The target was a phosphoglycerate mutase from the Patescibacteria group.

Target sequence: MNIYLVRHTHYANPENIYAFRLPLRLSQEGEQHAQRIGKWFAENKLQKLPIYTSPITRCIQTAEIIAAYTGSTVKTDERLIEVFAPSLQGKPQPAETPWKVEEDDASRESRQSILRRILNIYNEKATQGNDCILVSHGEPLTVLYHYLSSERLPKYLWGPENNENIINRGEIVRIELKNNRIRSTSRIKV

Starting minibinder sequence: QAVSASPEMNEIAIGLFDLEMKRRKAEDESDEAVEEADEAMLEYIAEQAKKYGLDEDEMRSLIRFFFGEAEADELLEKLKKLLQ

The two are predicted to dock like this:
Amino acid sequence: MNIYLVRHTHYANPENIYAFRLPLRLSQEGEQHAQRIGKWFAENKLQKLPIYTSPITRCIQTAEIIAAYTGSTVKTDERLIEVFAPSLQGKPQPAETPWKVEEDDASRESRQSILRRILNIYNEKATQGNDCILVSHGEPLTVLYHYLSSERLPKYLWGPENNENIINRGEIVRIELKNNRIRSTSRIKV
Amino acid sequence: QAVSASPEMNEIAIGLFDLEMKRRKAEDESDEAVEEADEAMLEYIAEQAKKYGLDEDEMRSLIRFFFGEAEADELLEKLKKLLQ
Repeated sequence: MNIYLVRHTHYANPENIYAFRLPLRLSQEGEQHAQRIGKWFAENKLQKLPIYTSPITRCIQTAEIIAAYTGSTVKTDERLIEVFAPSLQGKPQPAETPWKVEEDDASRESRQSILRRILNIYNEKATQGNDCILVSHGEPLTVLYHYLSSERLPKYLWGPENNENIINRGEIVRIELKNNRIRSTSRIKV
Repeated sequence: QAVSASPEMNEIAIGLFDLEMKRRKAEDESDEAVEEADEAMLEYIAEQAKKYGLDEDEMRSLIRFFFGEAEADELLEKLKKLLQ
């Protein structure tokens, strides 16, 4: 069986702020990218896979655009939500290295909380044995992917585009399972 | 290659994040502080391996996730000695 992880595509951020849980909408580029993702699923005979998505606007939009090509159901699941980071949310990003954030702020969601909730939904779907698509954000998916792949967790969980140490926007990760064990992982860019 | 995602393994990995955070802070202090943090993480893995009966592949997966592939064989041998 397969579980597909998808990071939402590019979103409009003219104010250049830390989005986190804010309801920023996909950009035109992001919508076109989500269409390419939906076409990829349809062309690979992956129709009607149920889609579970973060309740954040950009993830819902990504999921709904994919579903238009695949005929899938779309359901929100709170376990897929973005990192809670209230001290940064809505603040302007610095010109350089906005991903280099301090994580020991007591108000910020911990990496333990992220891994616990993202593993909870992943393991639930893996146990059910039905192929599905999970749409989420960079930090949750990067933590999950590195854990499942037994690859060193990077110091920063997001970064510039085309960074191989993180799950990039619009990237598809296929997790192949056999006998409740991960047989392979692959990263797909469309 | 990949480890089974058992509830025990998931809880062990989650418990290691507190120690990993201390390691990340130790990187700003000294090489000695980093080594102490690494030793604490290995001791925790050894304790959990005894408690839950982790096999070699499970221990290697935890080591790879927190320390990386390059040192995995060396650290696994060190871990096996802690278990003796």

All structures and binding effects described here came from computation, not from measurement.

Phe65Val made predicted affinity fall sharply. In the starting design, Phe65 on binder helix 3 lay against the target's His146, Tyr147 and Leu153, and its backbone hydrogen-bonded to that of Leu153. With valine, the binder could not be placed reliably. The short, branched side chain probably could not cover the surface that the flat ring had spanned.

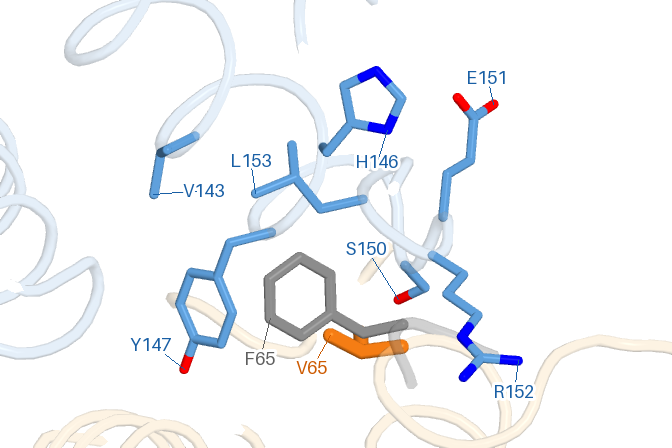
Phe65Val near target His146, Tyr147 and Leu153, with the old side chain in gray, the new one in orange and target residues in blue. The close-ups each come from a single predicted structure, whose polar contacts are dashed; the text counts only contacts that most of the models share.

Predicted affinity fell with Ala13Val. Both side chains touched the target's Tyr147 from helix 1, but further along that helix, binder Asp18 lost its hydrogen bond to target Gln112, and binder Arg24 and Lys25 lost their salt bridges to target Glu103 and Asp104. Binder Ile14 gained a backbone hydrogen bond to Gln112. The added bulk may have shifted how the helix sat.

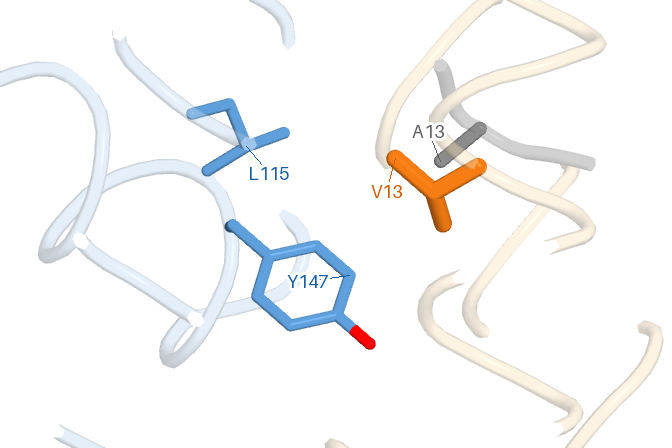
Ala13Val beside target Leu115 and Tyr147.

Ala2Phe/Phe17Tyr/Arg24Asn brought a large fall in predicted affinity. In the binder's N-terminal loop, Phe2 reached the target's Ser184 and Thr185 but lacked alanine's backbone hydrogen bond to Arg181. On helix 1, Tyr17 kept the contacts with target Arg111, Gln112 and Leu115 but lost Leu153. Asn24, shorter than arginine and uncharged, gave up both the salt bridge to target Glu103 and a hydrogen bond to the Lys155 backbone. Binder Ile14, Lys25 and Ser61 also lost contacts, and no single mutation could be blamed.

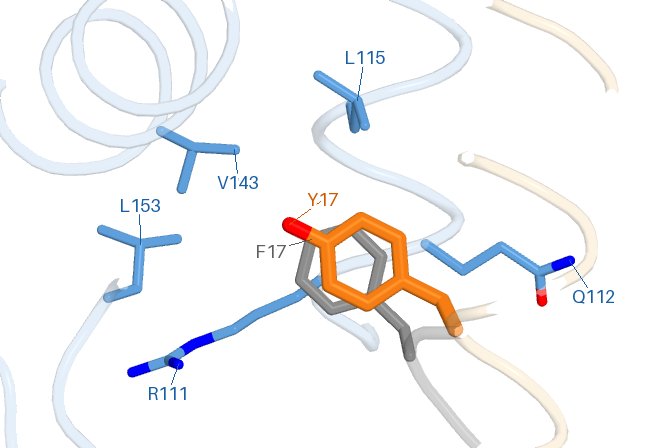
Phe17Tyr among target Arg111, Gln112, Leu115 and Leu153.

With Arg23Tyr/Arg64Tyr/Phe65Trp, predicted affinity dropped steeply, and no dependable complex emerged. Tyr23 removed a positive charge that had sat close to the target's Arg152. However, Arg64 had rested on target Ser150 and paired its backbone with Arg152, right next to the Phe65 site. Larger rings at these neighboring positions may have crowded the target loop, though their effects were not separated.

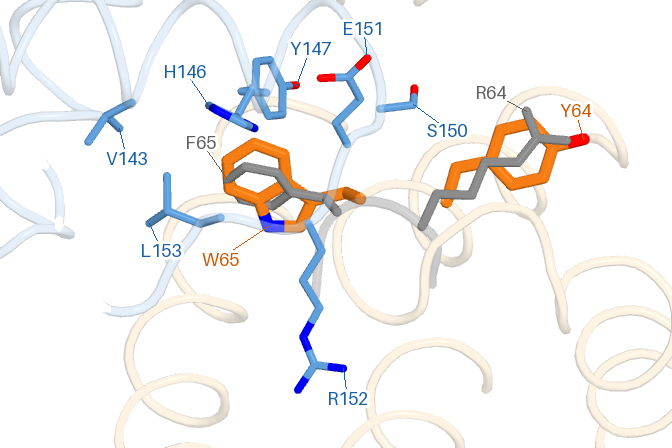
Phe65Trp and Arg64Tyr near target His146, Tyr147 and the loop from Ser150 to Leu153.

Ser61Arg raised predicted affinity and became the working design. Serine, on helix 3, had hydrogen-bonded to the target's Ser150, whereas arginine lay against that residue. The binder's N-terminal loop also gained contacts, Val3 with target Arg181 and Ala5 with target Tyr147. The longer side chain may have offered Ser150 more surface, enough to outweigh the lost hydrogen bond.

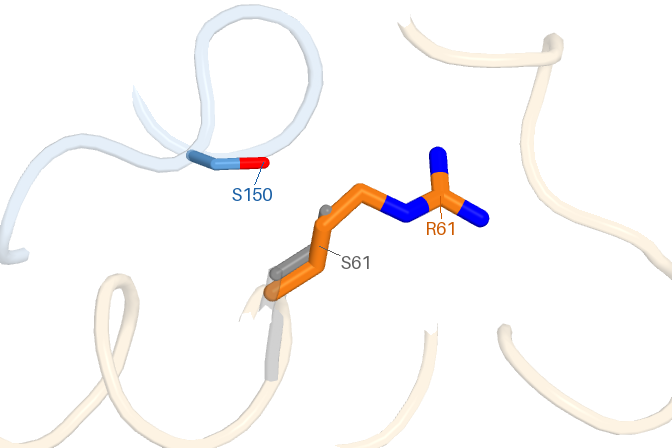
Ser61Arg next to target Ser150.

Predicted affinity fell far below that of the working design with Ala5Val/Arg61Thr/Phe65Asp. The mutations altered the new contact with target Tyr147, shortened the side chain on Ser150, and put a carboxylate where the ring had met His146, Tyr147 and Leu153. The binding mode became uncertain. A charge on this largely nonpolar patch was a plausible cause, but it was not tested alone.

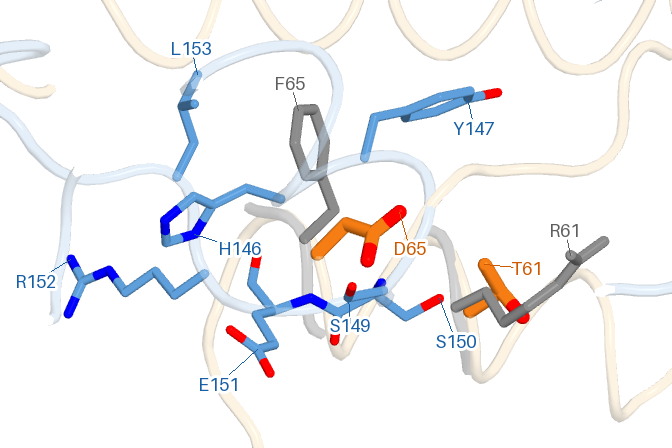
Phe65Asp and Arg61Thr near target His146, Tyr147, Ser150 and Leu153, with the variant laid onto the earlier design's pose.

Arg24Ile lowered predicted affinity. Arginine had formed a salt bridge with the target's Glu103 and leaned on Lys155, while sitting near the like-charged Arg111. Isoleucine kept only the Lys155 contact, and binder Val3 slipped off target Arg181. The salt bridge was apparently worth more than relief from the nearby repulsion.

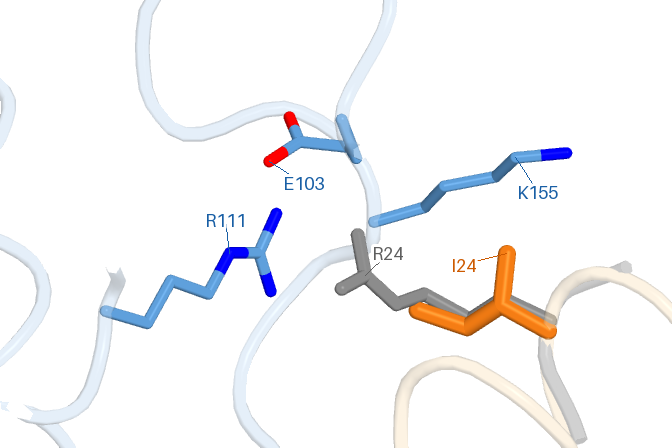
Arg24Ile among target Glu103, Arg111 and Lys155.

A steep fall in predicted affinity followed Phe17Asp. The ring had been nestled among the target's Arg111, Gln112, Leu115 and Leu153, and without it no reliable bound arrangement was found. Aspartate might seem a match for Arg111, but it offered little nonpolar surface to the leucines and would be costly to shield from water.

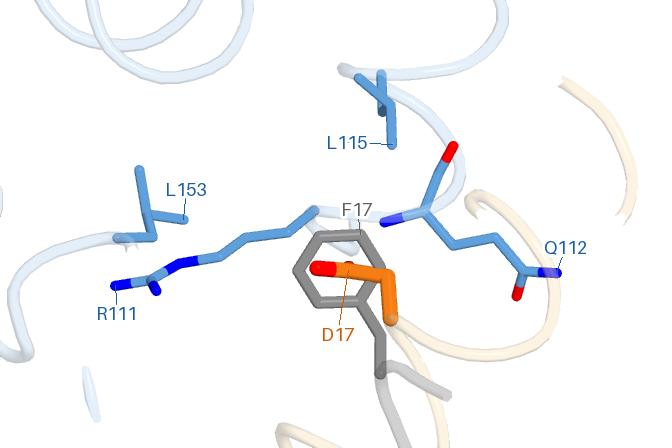
Phe17Asp amid target Arg111, Gln112, Leu115 and Leu153.

For Ile14Leu/Phe66Leu, predicted affinity fell sharply. Like isoleucine, Leu14 contacted the target's Gln112, Leu115 and Arg116, and it added a backbone hydrogen bond to Gln112. Phe66, on helix 3, had only grazed target Arg152, whereas Leu66 made a backbone hydrogen bond to it. Binder Val3 lost its contact with target Arg181, but the contacts did not explain so large a fall.

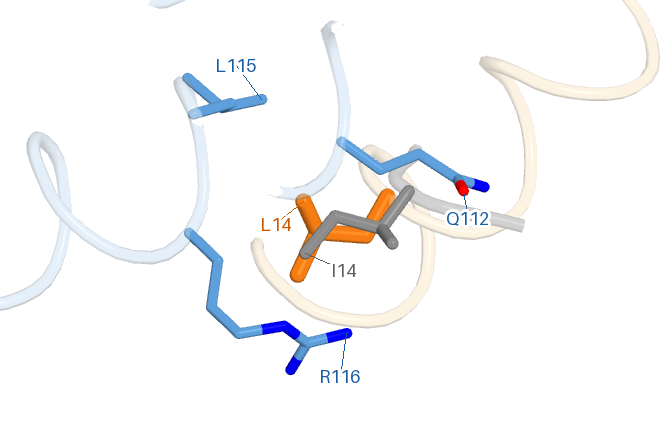
Ile14Leu against target Gln112, Leu115 and Arg116.

Ala2Trp left predicted affinity essentially unchanged and was not kept. Alanine had made a backbone hydrogen bond with the target's Ile182, in a strand, and tryptophan rested against the same residue instead. The two interactions seemed to be an even trade.

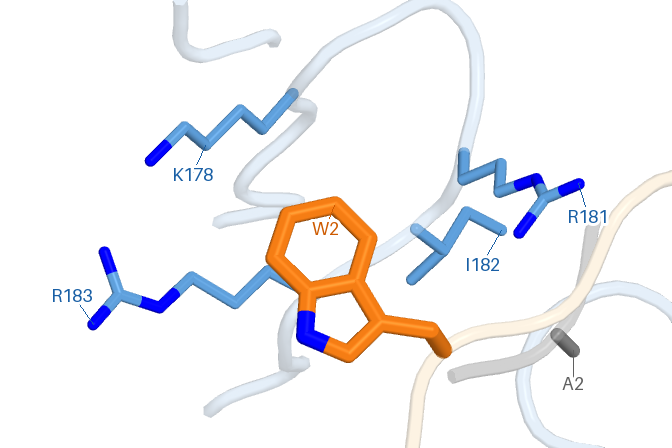
Ala2Trp near target Arg181, Ile182 and Arg183.

Predicted affinity declined with Ala13Thr/Glu27Ile. Thr13 still touched the target's Tyr147. Glu27, further along helix 1, had only brushed target Arg152 and Lys155 in the working design, and isoleucine made no lasting contact. Binder Met21 also came off target Glu103. The result resembled that of valine at position 13, suggesting that branching fitted poorly there, although removing an acid near basic residues could also have contributed.

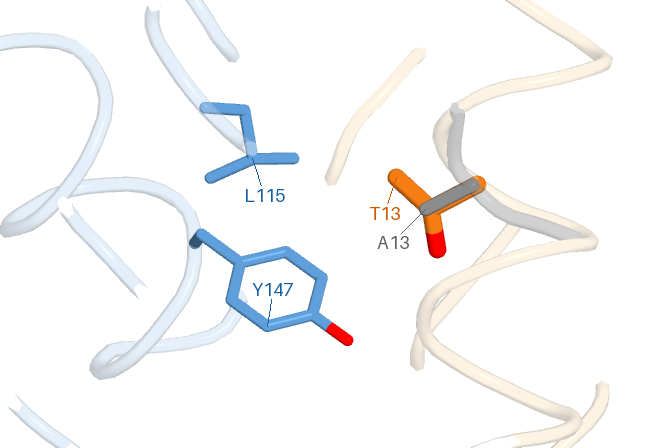
Ala13Thr beside target Leu115 and Tyr147.

Ala5Asp/Ile14Val/Arg24Lys sent predicted affinity far down. Asp5 hydrogen-bonded to the target's Tyr147 instead of packing against it, and the smaller Val14 no longer reached Leu115. Lys24 preserved the salt bridge with target Glu103 and stayed near Arg111, but lost Lys155. Each mutation thus gave up some packing, and these losses may have added up.

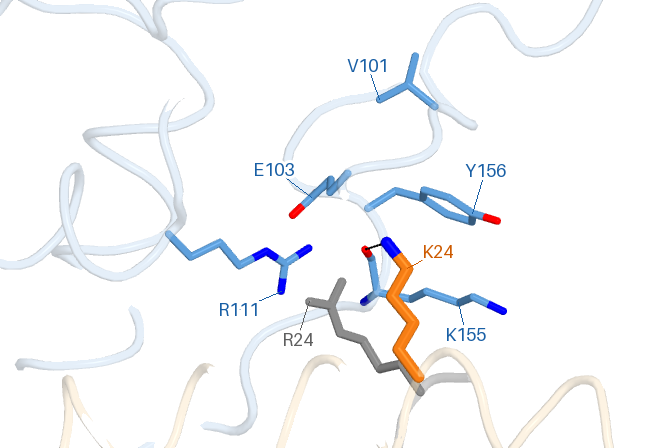
Arg24Lys among target Glu103, Arg111 and Lys155.

With Phe17Leu/Phe67Leu, predicted affinity rose, and both mutations entered the working design. Leu17 held on to the target's Arg111, Gln112 and Leu115 but not Leu153, which binder Glu20 now contacted. Binder Arg24 came to lie against Arg111, while binder Ala5 and Met21 lost their contacts with Tyr147 and Glu103. Position 67 only skimmed target Arg152 with either side chain. A better fit of the smaller, still nonpolar Leu17 was therefore the likelier explanation, though it was not isolated.

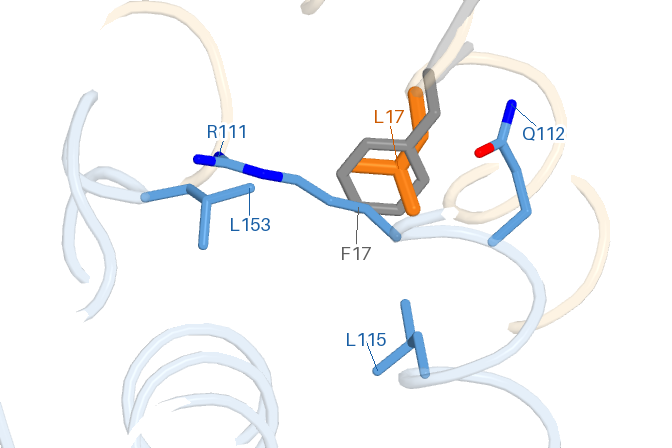
Phe17Leu among target Arg111, Gln112, Leu115 and Leu153.

Ala2Glu/Ala5Phe/Leu67Phe raised predicted affinity and became the working design. Both alanines had been making only glancing contact. Glu2 now formed a salt bridge and a backbone hydrogen bond with the target's Arg181 and lay along Arg181 and Arg183, while Phe5 settled against target Tyr147, Leu148 and Ile182. Between them, binder Val3 paired its backbone with Ile182, and binder Ser4 met Arg181. Binder Asn10 gained packing on Tyr147, and Glu20 left Leu153. The restored Phe67 stayed peripheral, so the gain probably came from anchoring the loop, with an acid facing arginines and a ring facing nonpolar residues.

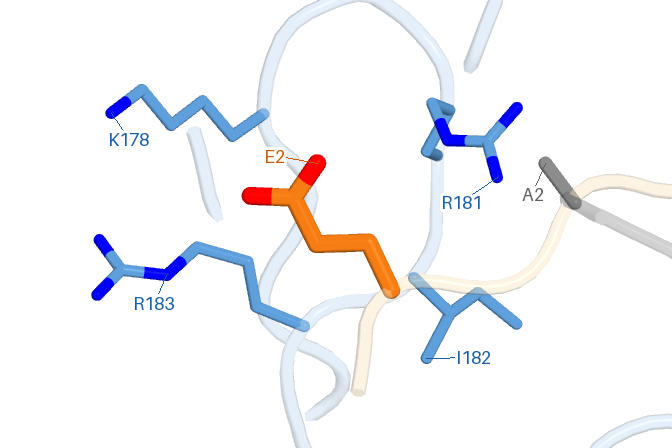
Ala2Glu near target Arg181, Ile182 and Arg183, with the old binder laid onto the new pose.

Asp28Tyr/Phe65Ile/Gly68Tyr caused a large fall in predicted affinity and was dropped. Asp28 and Gly68 had been at the fringe of the interface, near the target's Lys155 and Arg152 respectively, whereas Phe65 had covered His146, Tyr147 and Leu153. As with every other design that replaced Phe65, the binder found no trustworthy placement. Loss of the ring was the likeliest cause, though the tyrosines could have contributed.

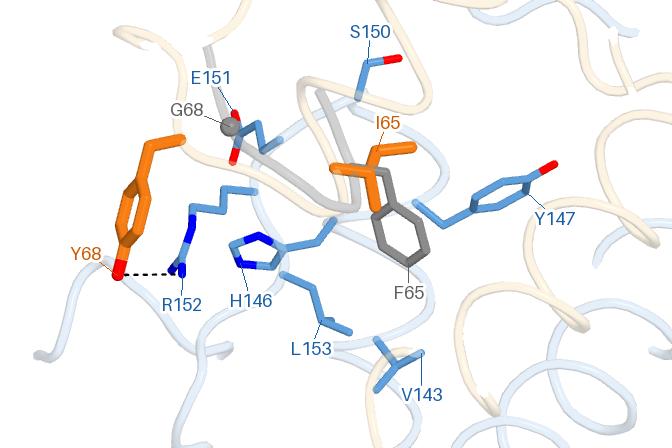
Phe65Ile and Gly68Tyr near target His146, Tyr147, Arg152 and Leu153.

The best design overall carried Ala2Glu/Ala5Phe/Phe17Leu/Ser61Arg. Its predicted affinity was far above that of the starting design, and its interface was modelled with confidence.

Final sequence: QEVSFSPEMNEIAIGLLDLEMKRRKAEDESDEAVEEADEAMLEYIAEQAKKYGLDEDEMRRLIRFFFGEAEADELLEKLKKLLQ

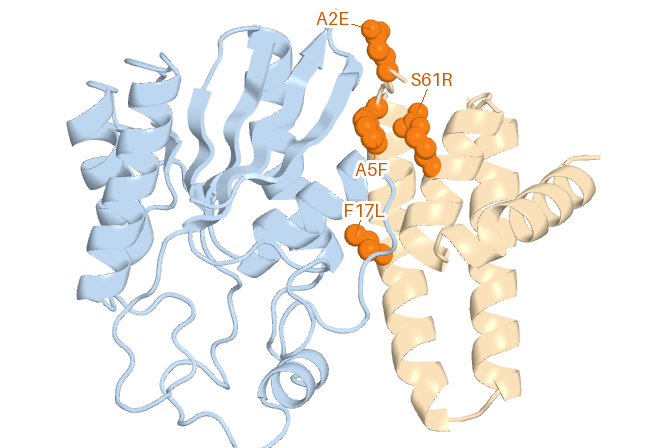
The whole final complex, with the target in pale blue, the binder in pale orange and side chains that differ from the start as orange spheres.

Against this target, the predictions favored a nonpolar core: binder Phe65 on target His146, Tyr147 and Leu153, a small Ala13 beside Tyr147, and Ile14 and Leu17 against the target helix bearing Gln112 and Leu115. Around it, they favored a long arginine at position 61 on target Ser150 and another at 24 paired with Glu103. The best design also kept salt bridges from binder Glu11 and Glu27 to target Arg116 and Lys155, and backbone pairing from binder Arg64 and Phe65 to target Arg152 and Leu153. In the N-terminal loop, an acid at position 2 facing target Arg181 and an aromatic ring at 5 facing Tyr147, Leu148 and Ile182 were favored in combination. The predictions argued against replacing Phe65, putting an acid at 17, adding branched bulk at 13 or removing the positive charge at 24. Even conservative replacements of Ile14 appeared risky, although they were only tried alongside other mutations.